Student: The target is the bacterial protein YwpF: MKTFKLCTLRILMDESGRDTTIPLTIKDGLTVSTDQTAQWVAEIVVLENDQPIIDELFTKNLRALIEITISRPDNDPAAMIVTPLESTRLSEGVSYLFKGKMVMMKNDLSESILREVVEDHFTGEALIQEYKDRRSKRGAHITSIAKETFKQYLHENPSVS

The starting minibinder is: MTLEELLEKNGIPFREENGKIKIDKDSDKYSYRVRKINVLIHALYPIDSEELIEEVRKVLKEE

The predicted pose of the binder on its target:
């Protein structure tokens, strides 16, 4: 079992059909991974101005696809399919608890791209620009794959009422 | 020592609901440490009660 700081969170898609990326400003975040494959439990504290978006997920019990960074905010992001568990009003905001599984965790994405760019003989400013271009294109591609994975997950695991 | 005994010993309010332990989430008593314990309960209870108890003890020792 490992415990991590949850640093950033963006909602990419949800079960109701919303497909607009919604970044959340989180005050505090904690996530735990177990020895069970791909299962994570997480809690975030959200200040009032971002609460209506995530409140809808919890009120309607909607599964969502989120993008997070763990340990450090500048780490490569991971995508996770989540199910709401609980929300709790605090004096400083609202605590949101959810469970989920990682669908894309790509450690060393930045290093991998940099190695490719160096191996392709880019140098100086050209190297910097090529790295930025490849990182942007891979980010969009990874997001697209994560969204298709989420749609297939919903198809294979229909909601129970 | 059971999870219930550990929680009682440390003054952490909880209830039993449908055979499961749930932390009472009164806004006045839902501190950062209690939130961490609640995350651990959702991750490990009842699947691995020994690991859960050890991790809860670690949280209770934090300042």
């Amino acid at each position: 079992m490992k415990t991590f700081k949850l640093c950033t969170l963006r909602i990419l898609m949800d079960e109701s059909g919303r497909d607009t990326t919604i970044p959340l400003t989180i005050k505090d975040g904690l996530t735990v991974s177990t020895d069970q494959t791909a299962q994570w439990v997480a809690e975030i504290v959200v200040l009032e101005n971002d609460q209506p978006i995530i409140d809808e997920l919890f009120t309607k019990n909607l599964r969502a696809l989120i993008e997070i960074t763990i340990s450090r905010p500048d780490n490569d992001p991971a995508a996770m399919i989540v199910t709401p568990l609980e929300s709790t009003r605090l004096s400083e905001g609202v605590s949101y608890l959810f469970k989920g599984k990682m669908v894309m965790m790509k450690n060393d994405l930045s290093e991998s791209i940099l190695r490719e760019v160096v191996e392709d003989h880019f140098t100086g400013e050209a190297l910097i620009q090529e790295y930025k271009d490849r990182r942007s294109k891979r980010g969009a591609h990874i997001t697209s794959i994560a969204k298709e994975t989420f749609k297939q997950y919903l198809h294979e695991n229909p909601s129970v009422s | 020592m059971t999870l219930e005994e550990l929680l009682e010993k440390n003054g952490i309010p909880f209830r039993e609901e449908n055979g499961k332990i749930k932390i009472d989430k009164d806004s006045d008593k839902y501190s950062y440490r209690v939130r961490k314990i609640n995350v651990l309960i959702h991750a490990l209870y009842p699947i691995d009660s020994e690991e859960l108890i050890e991790e809860v003890r670690k949280v209770l020792k934090e300042e």

All structures and binding effects here are computed predictions, so experiments might show something different.

What happens with R35F and V39Y?

Tutor: This variant underperforms badly in silico, so the start remains the parent sequence. There, binder Arg35 forms salt bridges with target Asp28 and Glu43, while binder Val39, also in helix 2, nestles against target Leu30, Val32 and Val41. The variant cannot be placed reliably. Lost charge pairing or crowding by tyrosine could be responsible.

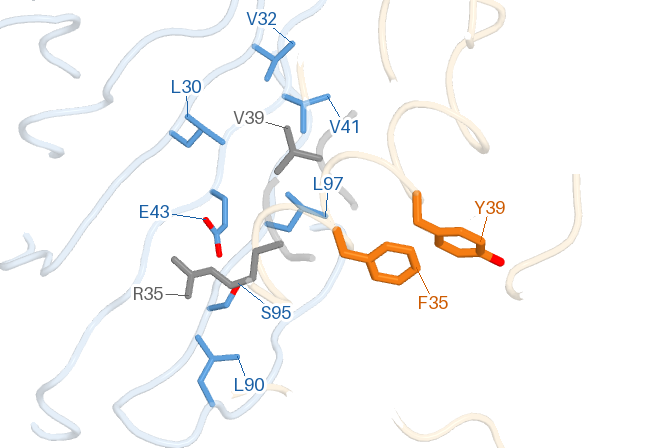
R35F and V39Y near target Leu30, Val32, Val41 and Glu43, with old side chains gray, new ones orange and target residues blue. Each close-up shows one of several predicted models, with close polar atoms joined by dashes; the text goes by what most predictions agree on, which may be fewer bonds.

Student: What about D24E and Y30N?

Tutor: Predicted binding is about unchanged, and neither is kept. Both sit in a binder loop. Position 24 has no stable contact either way, and asparagine only grazes target Leu90, where tyrosine rests.

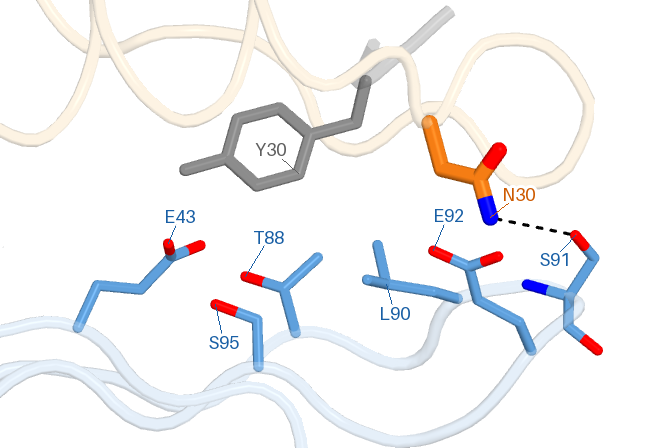
Y30N near target Glu43, Thr88 and Leu90.

Student: How do K36H and H42W fare?

Tutor: They outperform the parent sequence in silico and carry forward. In helix 2, binder position 36 trades contact with target Leu30 for a hydrogen bond to target Thr3. Binder Trp42 loses histidine's hydrogen bond to target Glu86 but lies against that residue, Leu85 and Leu97. Its larger ring may suit the leucines, though either mutation could supply the gain.

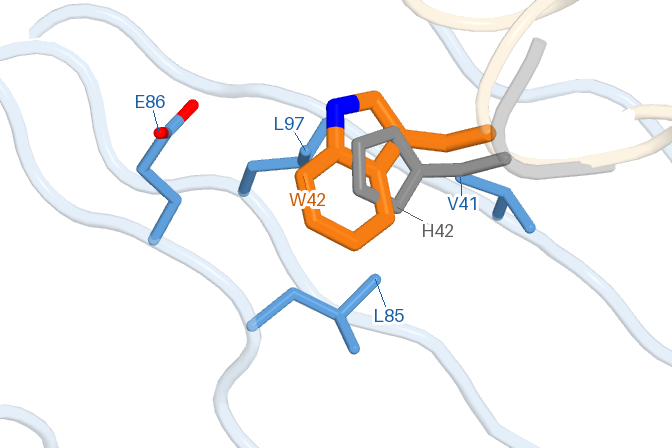
H42W beside target Leu85, Glu86 and Leu97.

Student: And Y30M with E55S?

Tutor: The variant ties in silico, so the parent sequence stays. Methionine gives up the hydrogen bond that binder Tyr30 now makes to target Glu43 and hardly reaches target Leu90. Serine, in helix 3, only brushes target Met1, which glutamate lies against.

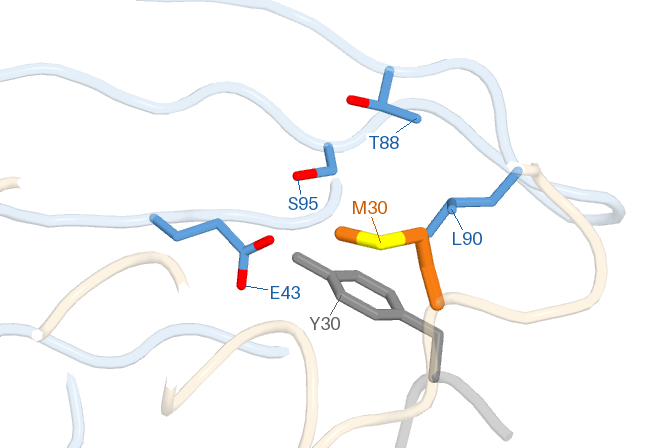
Y30M near target Glu43 and Leu90.

Student: What do E16V and Y32K do?

Tutor: They are predicted to boost binding, and both are kept. Binder position 16, in strand 1, makes no lasting target contact. In helix 2, lysine replaces tyrosine's packing against target Asp28 and Leu30 with a salt bridge to that aspartate. This pairing plausibly helps, even as binder Tyr30 and His36 lose their hydrogen bonds.

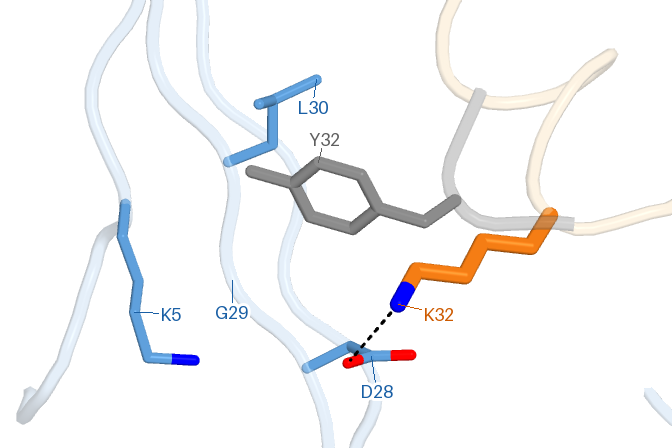
Y32K beside target Asp28 and Leu30.

Student: What comes of Y30M, A43K and I47P?

Tutor: The variant underperforms in silico and is dropped. Binder Met30 retains contact with target Thr88 and Leu90. Binder Ala43 touches only target Val41, whereas lysine reaches further, hydrogen bonding to target Thr37 and the Gln39 backbone. Proline removes the binder loop's faint contact with target Gln36 and Thr37. Burying a charge or constraining the backbone may outweigh the added contacts.

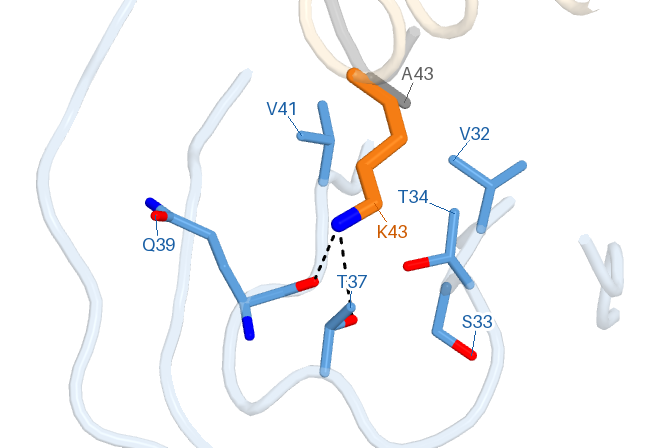
A43K among target Val32, Thr37, Gln39 and Val41.

Student: How about L44V and I47F?

Tutor: Predicted binding holds level, and neither is adopted. Valine, in helix 2, touches target Met1 as leucine does. Phenylalanine makes fuller contact with target Gln36, but losses elsewhere, including binder Asn38's hydrogen bond to target Glu86, may offset that.

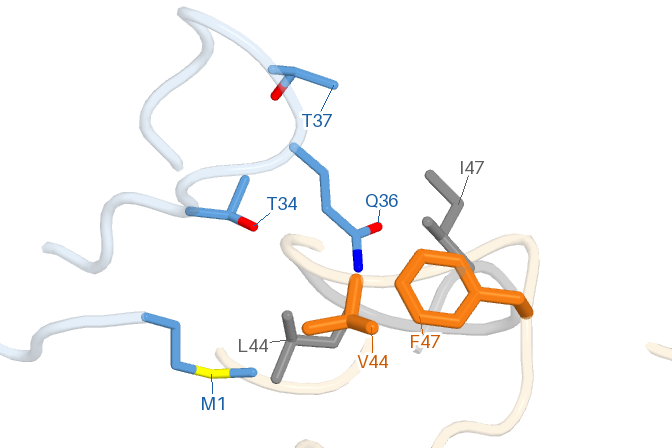
L44V and I47F near target Met1 and Gln36.

Student: What about R35F, A43S and D48T?

Tutor: Together they are predicted to diminish binding greatly, and are discarded. Binder Phe35 lies against target Leu30, Glu43, Ile44 and Val45 but forfeits arginine's salt bridges. Binder Ser43 still touches target Val41, and the loop's position 48 loses a marginal contact with target Gln36. A rigid ring may fit poorly beside the glutamate, or a hydroxyl beside the valine.

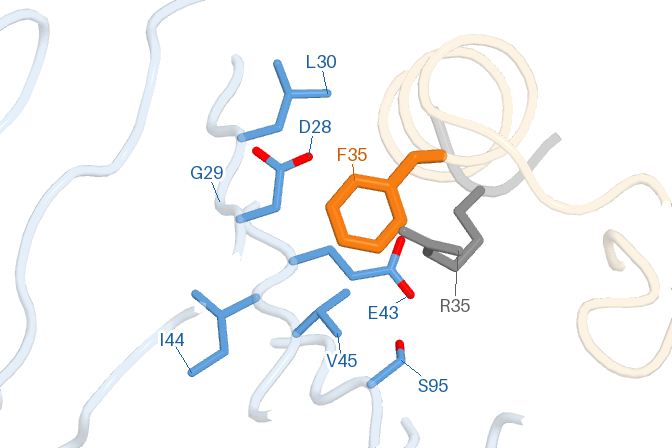
R35F among target Asp28, Leu30, Glu43 and Val45.

Student: And L44F with E55K?

Tutor: This pair underperforms in silico and is left behind. Both binder positions touch target Met1 before and after, so the contacts don't explain the decline.

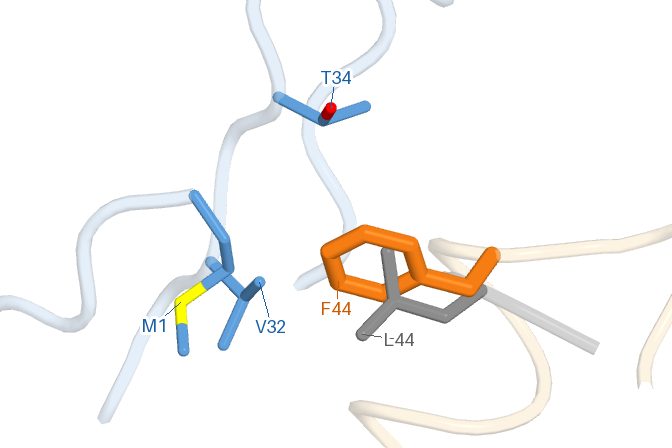
L44F near target Met1, Val32 and Thr34.

Student: How does the variant with Y30E and N38F do?

Tutor: Predicted binding diminishes, so the parent sequence stands. Binder position 30 leaves target Thr88 and hydrogen bonds to target Ser91. In helix 2, phenylalanine meets target Leu97 but cannot reproduce asparagine's hydrogen bond to target Glu86. Binder Lys25 and Trp42 also lose that glutamate, which may be the real cost.

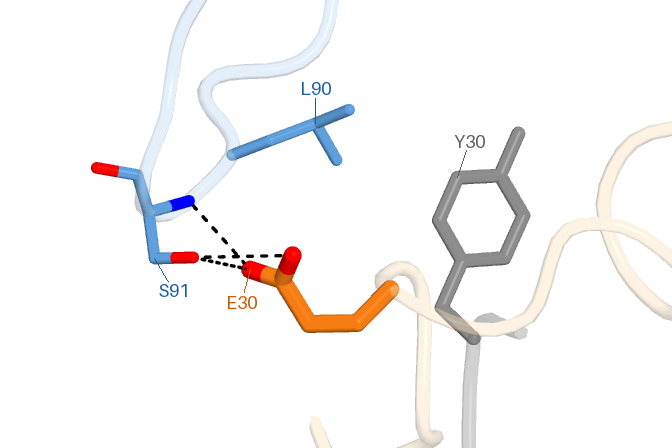
Y30E near target Leu90 and Ser91, with the old binder laid onto the new pose.

Student: What if those positions take Y30N and N38L?

Tutor: The variant underperforms severely in silico and is dropped. No dependable bound arrangement emerges, so its contacts are unknown. Y30N is tolerated in an earlier background, which casts suspicion on replacing binder Asn38, without proving it.

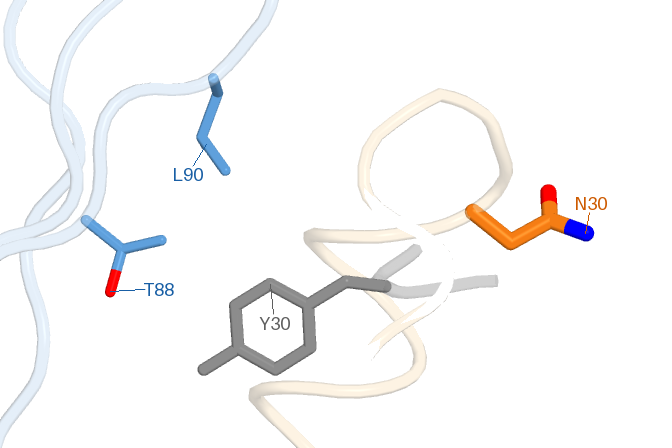
Y30N near target Thr88 and Leu90, with the variant laid onto the earlier design's pose.

Student: And N38F with L44Y?

Tutor: These are predicted to diminish binding sharply, and neither stays. Binder Tyr44 keeps leucine's contact with target Met1, but binder Phe38 finds no steady partner. Target Glu86 again loses its contacts with binder positions 38 and 42, suggesting that the asparagine supports this polar region.

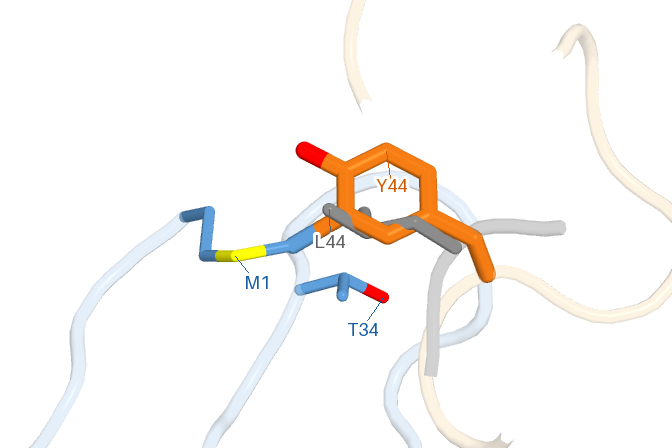
L44Y beside target Met1 and Thr34.

Student: What do K25L and H36Y give?

Tutor: They underperform in silico and are set aside. Binder Tyr36 keeps contact with target Leu30 and adds a hydrogen bond to target Thr3. In the binder loop, Leu25 still touches target Thr88 but lacks lysine's salt bridge to target Glu86, probably the greater effect.

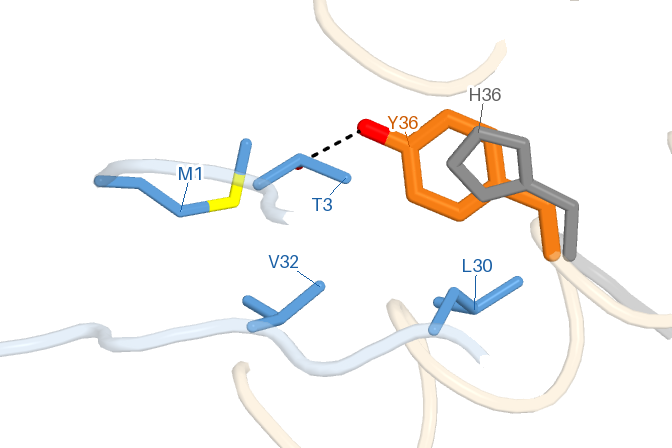
H36Y near target Thr3 and Leu30.

Student: How about D26N and E51T?

Tutor: This variant outperforms in silico and becomes the parent sequence. In this comparison, binder loop position 26 has no stable contact either way, and position 51 in helix 3 only skims target Met1, so the contacts offer no explanation. Removing negative charges might ease the approach to an acidic site.

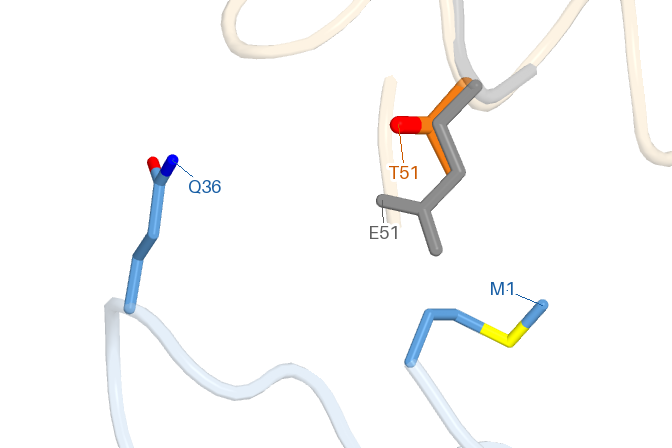
E51T near target Met1 and Gln36.

Student: What happens with L44I and E55P?

Tutor: Binding is predicted to diminish, so neither carries forward. Both positions still touch target Met1, but binder Arg35 loses its salt bridge to target Asp28, and binder Asn38 its hydrogen bond to target Glu86. Proline may distort helix 3 and shift the fit.

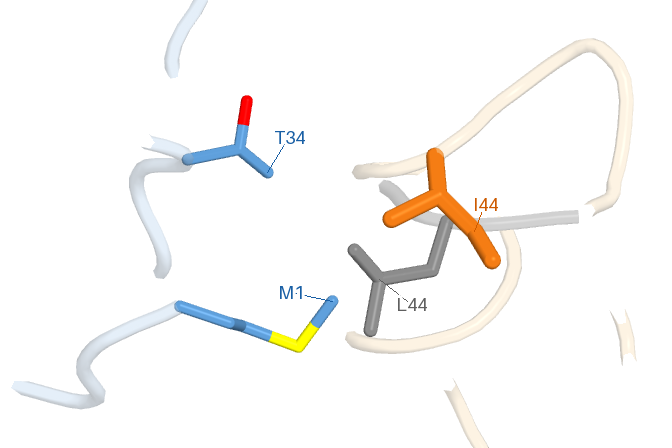
L44I beside target Met1 and Thr34.

Student: And Y30F with K32F?

Tutor: The pair underperforms in silico and is not kept. Binder Phe30 preserves tyrosine's packing against target Thr88 and Leu90. Binder Phe32 rests on target Asp28 and Leu30 without lysine's salt bridge, again suggesting that a positive charge suits this position better than a ring.

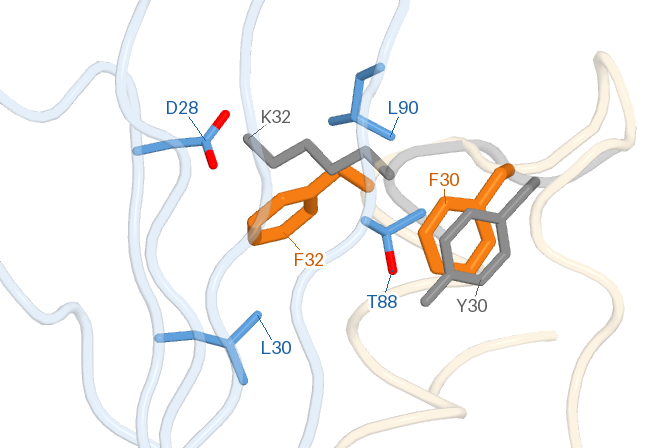
Y30F and K32F with target Asp28, Leu30, Thr88 and Leu90.

Student: What about K32R, R35M and E55R?

Tutor: They are predicted to boost binding, and all are kept. Binder Arg32 retains the salt bridge to target Asp28 and adds packing on target Leu30 and a hydrogen bond to the target's Gly29 backbone, despite approaching the target's positive Lys5. Binder Met35 gives up arginine's salt bridges and lies along target Gly29, Leu30, Glu43 and Val45. Binder Arg55 adds a hydrogen bond to the backbone of target Met1.

Meanwhile, binder Lys22 pairs with target Glu86, and binder Lys25 with target Glu43. That second pairing also appears in the variant combining R35F, A43S and D48T, so it is no guarantee. Flexible methionine may fit better than phenylalanine, but no mutation here can be credited alone.

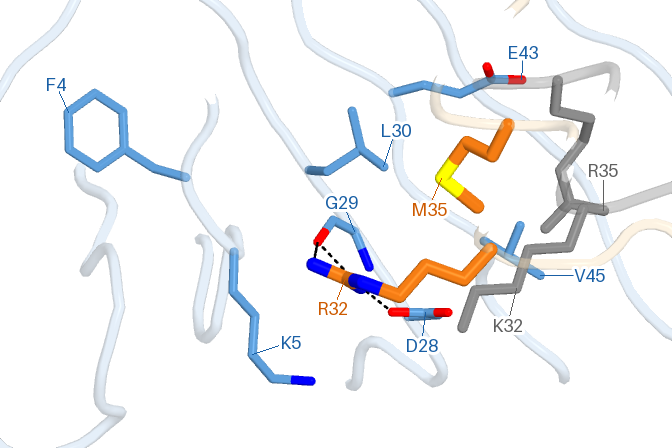
R35M and K32R among target Lys5, Asp28, Gly29, Leu30, Glu43 and Val45.

Student: How do K22G, W42F and L44R fare?

Tutor: They underperform by a wide margin in silico and are discarded. Glycine removes the salt bridge from binder strand 2 to target Glu86 and may loosen the strand. Binder Phe42 still meets target Leu85 and Leu97, with a smaller ring. Target Met1 loses both its packing with binder position 44 and its hydrogen bond from binder Arg55. Any of these could contribute.

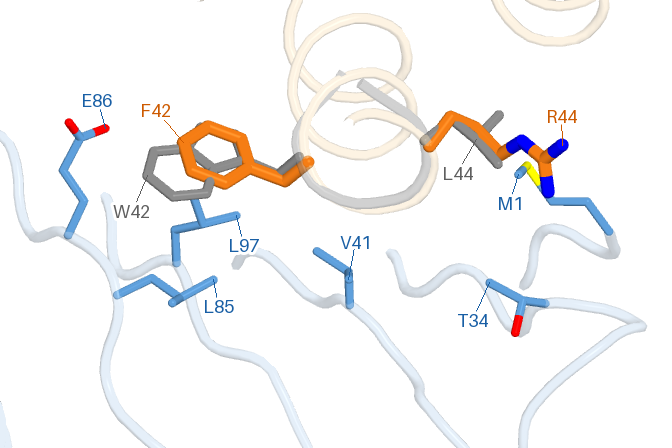
W42F and L44R near target Met1, Leu85, Glu86 and Leu97.

Student: And K25Q with N38Q?

Tutor: Predicted binding diminishes steeply, so the parent sequence stays. Binder Gln38 hydrogen bonds to target Glu43, as asparagine now does, and also touches target Leu97. Binder Gln25 hydrogen bonds to target Glu43, Thr88 and Ser95 but lacks lysine's salt bridges to target Glu43 and Glu86. The missing charge is a likely cause, though the longer side chain at 38 may matter too.

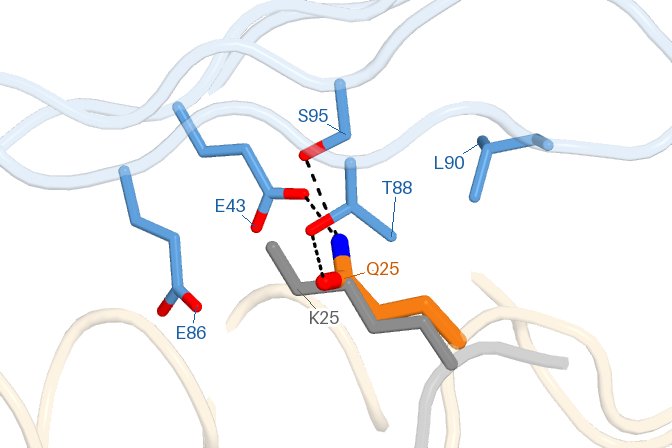
K25Q among target Glu43, Glu86, Thr88 and Ser95.

Student: Which design is best overall?

Tutor: The one carrying E16V, D26N, Y32R, R35M, K36H, H42W, E51T and E55R relative to the start. It far outperforms the start in silico, and its interface is predicted with confidence.

Its sequence is: MTLEELLEKNGIPFRVENGKIKIDKNSDKYSRRVMHINVLIWALYPIDSETLIERVRKVLKEE

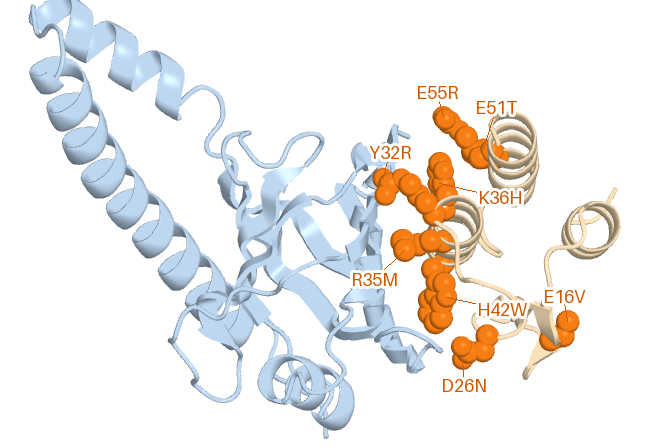
The whole final complex, with the target pale blue, the binder pale orange and side chains that differ from the start as orange spheres.

Student: What does this target want from a binder?

Tutor: The predictions favor a nonpolar center on helix 2. Binder Met35 and Val39 cover target Leu30, Val32, Val41 and Val45, with a small alanine at binder position 43. Binder Trp42 covers target Leu85 and Leu97, and binder Leu44 meets target Met1.

Around that center, they favor positive side chains facing the target's acids: binder Lys25 between target Glu43 and Glu86, binder Lys22 by target Glu86, and lysine or arginine at binder position 32 by target Asp28. Hydrogen bonds complete the rim, from binder Asn38 to target Glu43, binder His36 to target Thr3, and binder Asn26 and Arg55 to the target backbone at Arg89 and Met1. Binder position 30 appears more forgiving.

On the binder, the predictions disfavor a neutral residue at 25, hydrophobic replacements at 38, aromatic rings at 32, 35, 39 or 44, and proline at 47 or 55. Each of these preferences is an inference, because the mutations are always assessed in combination.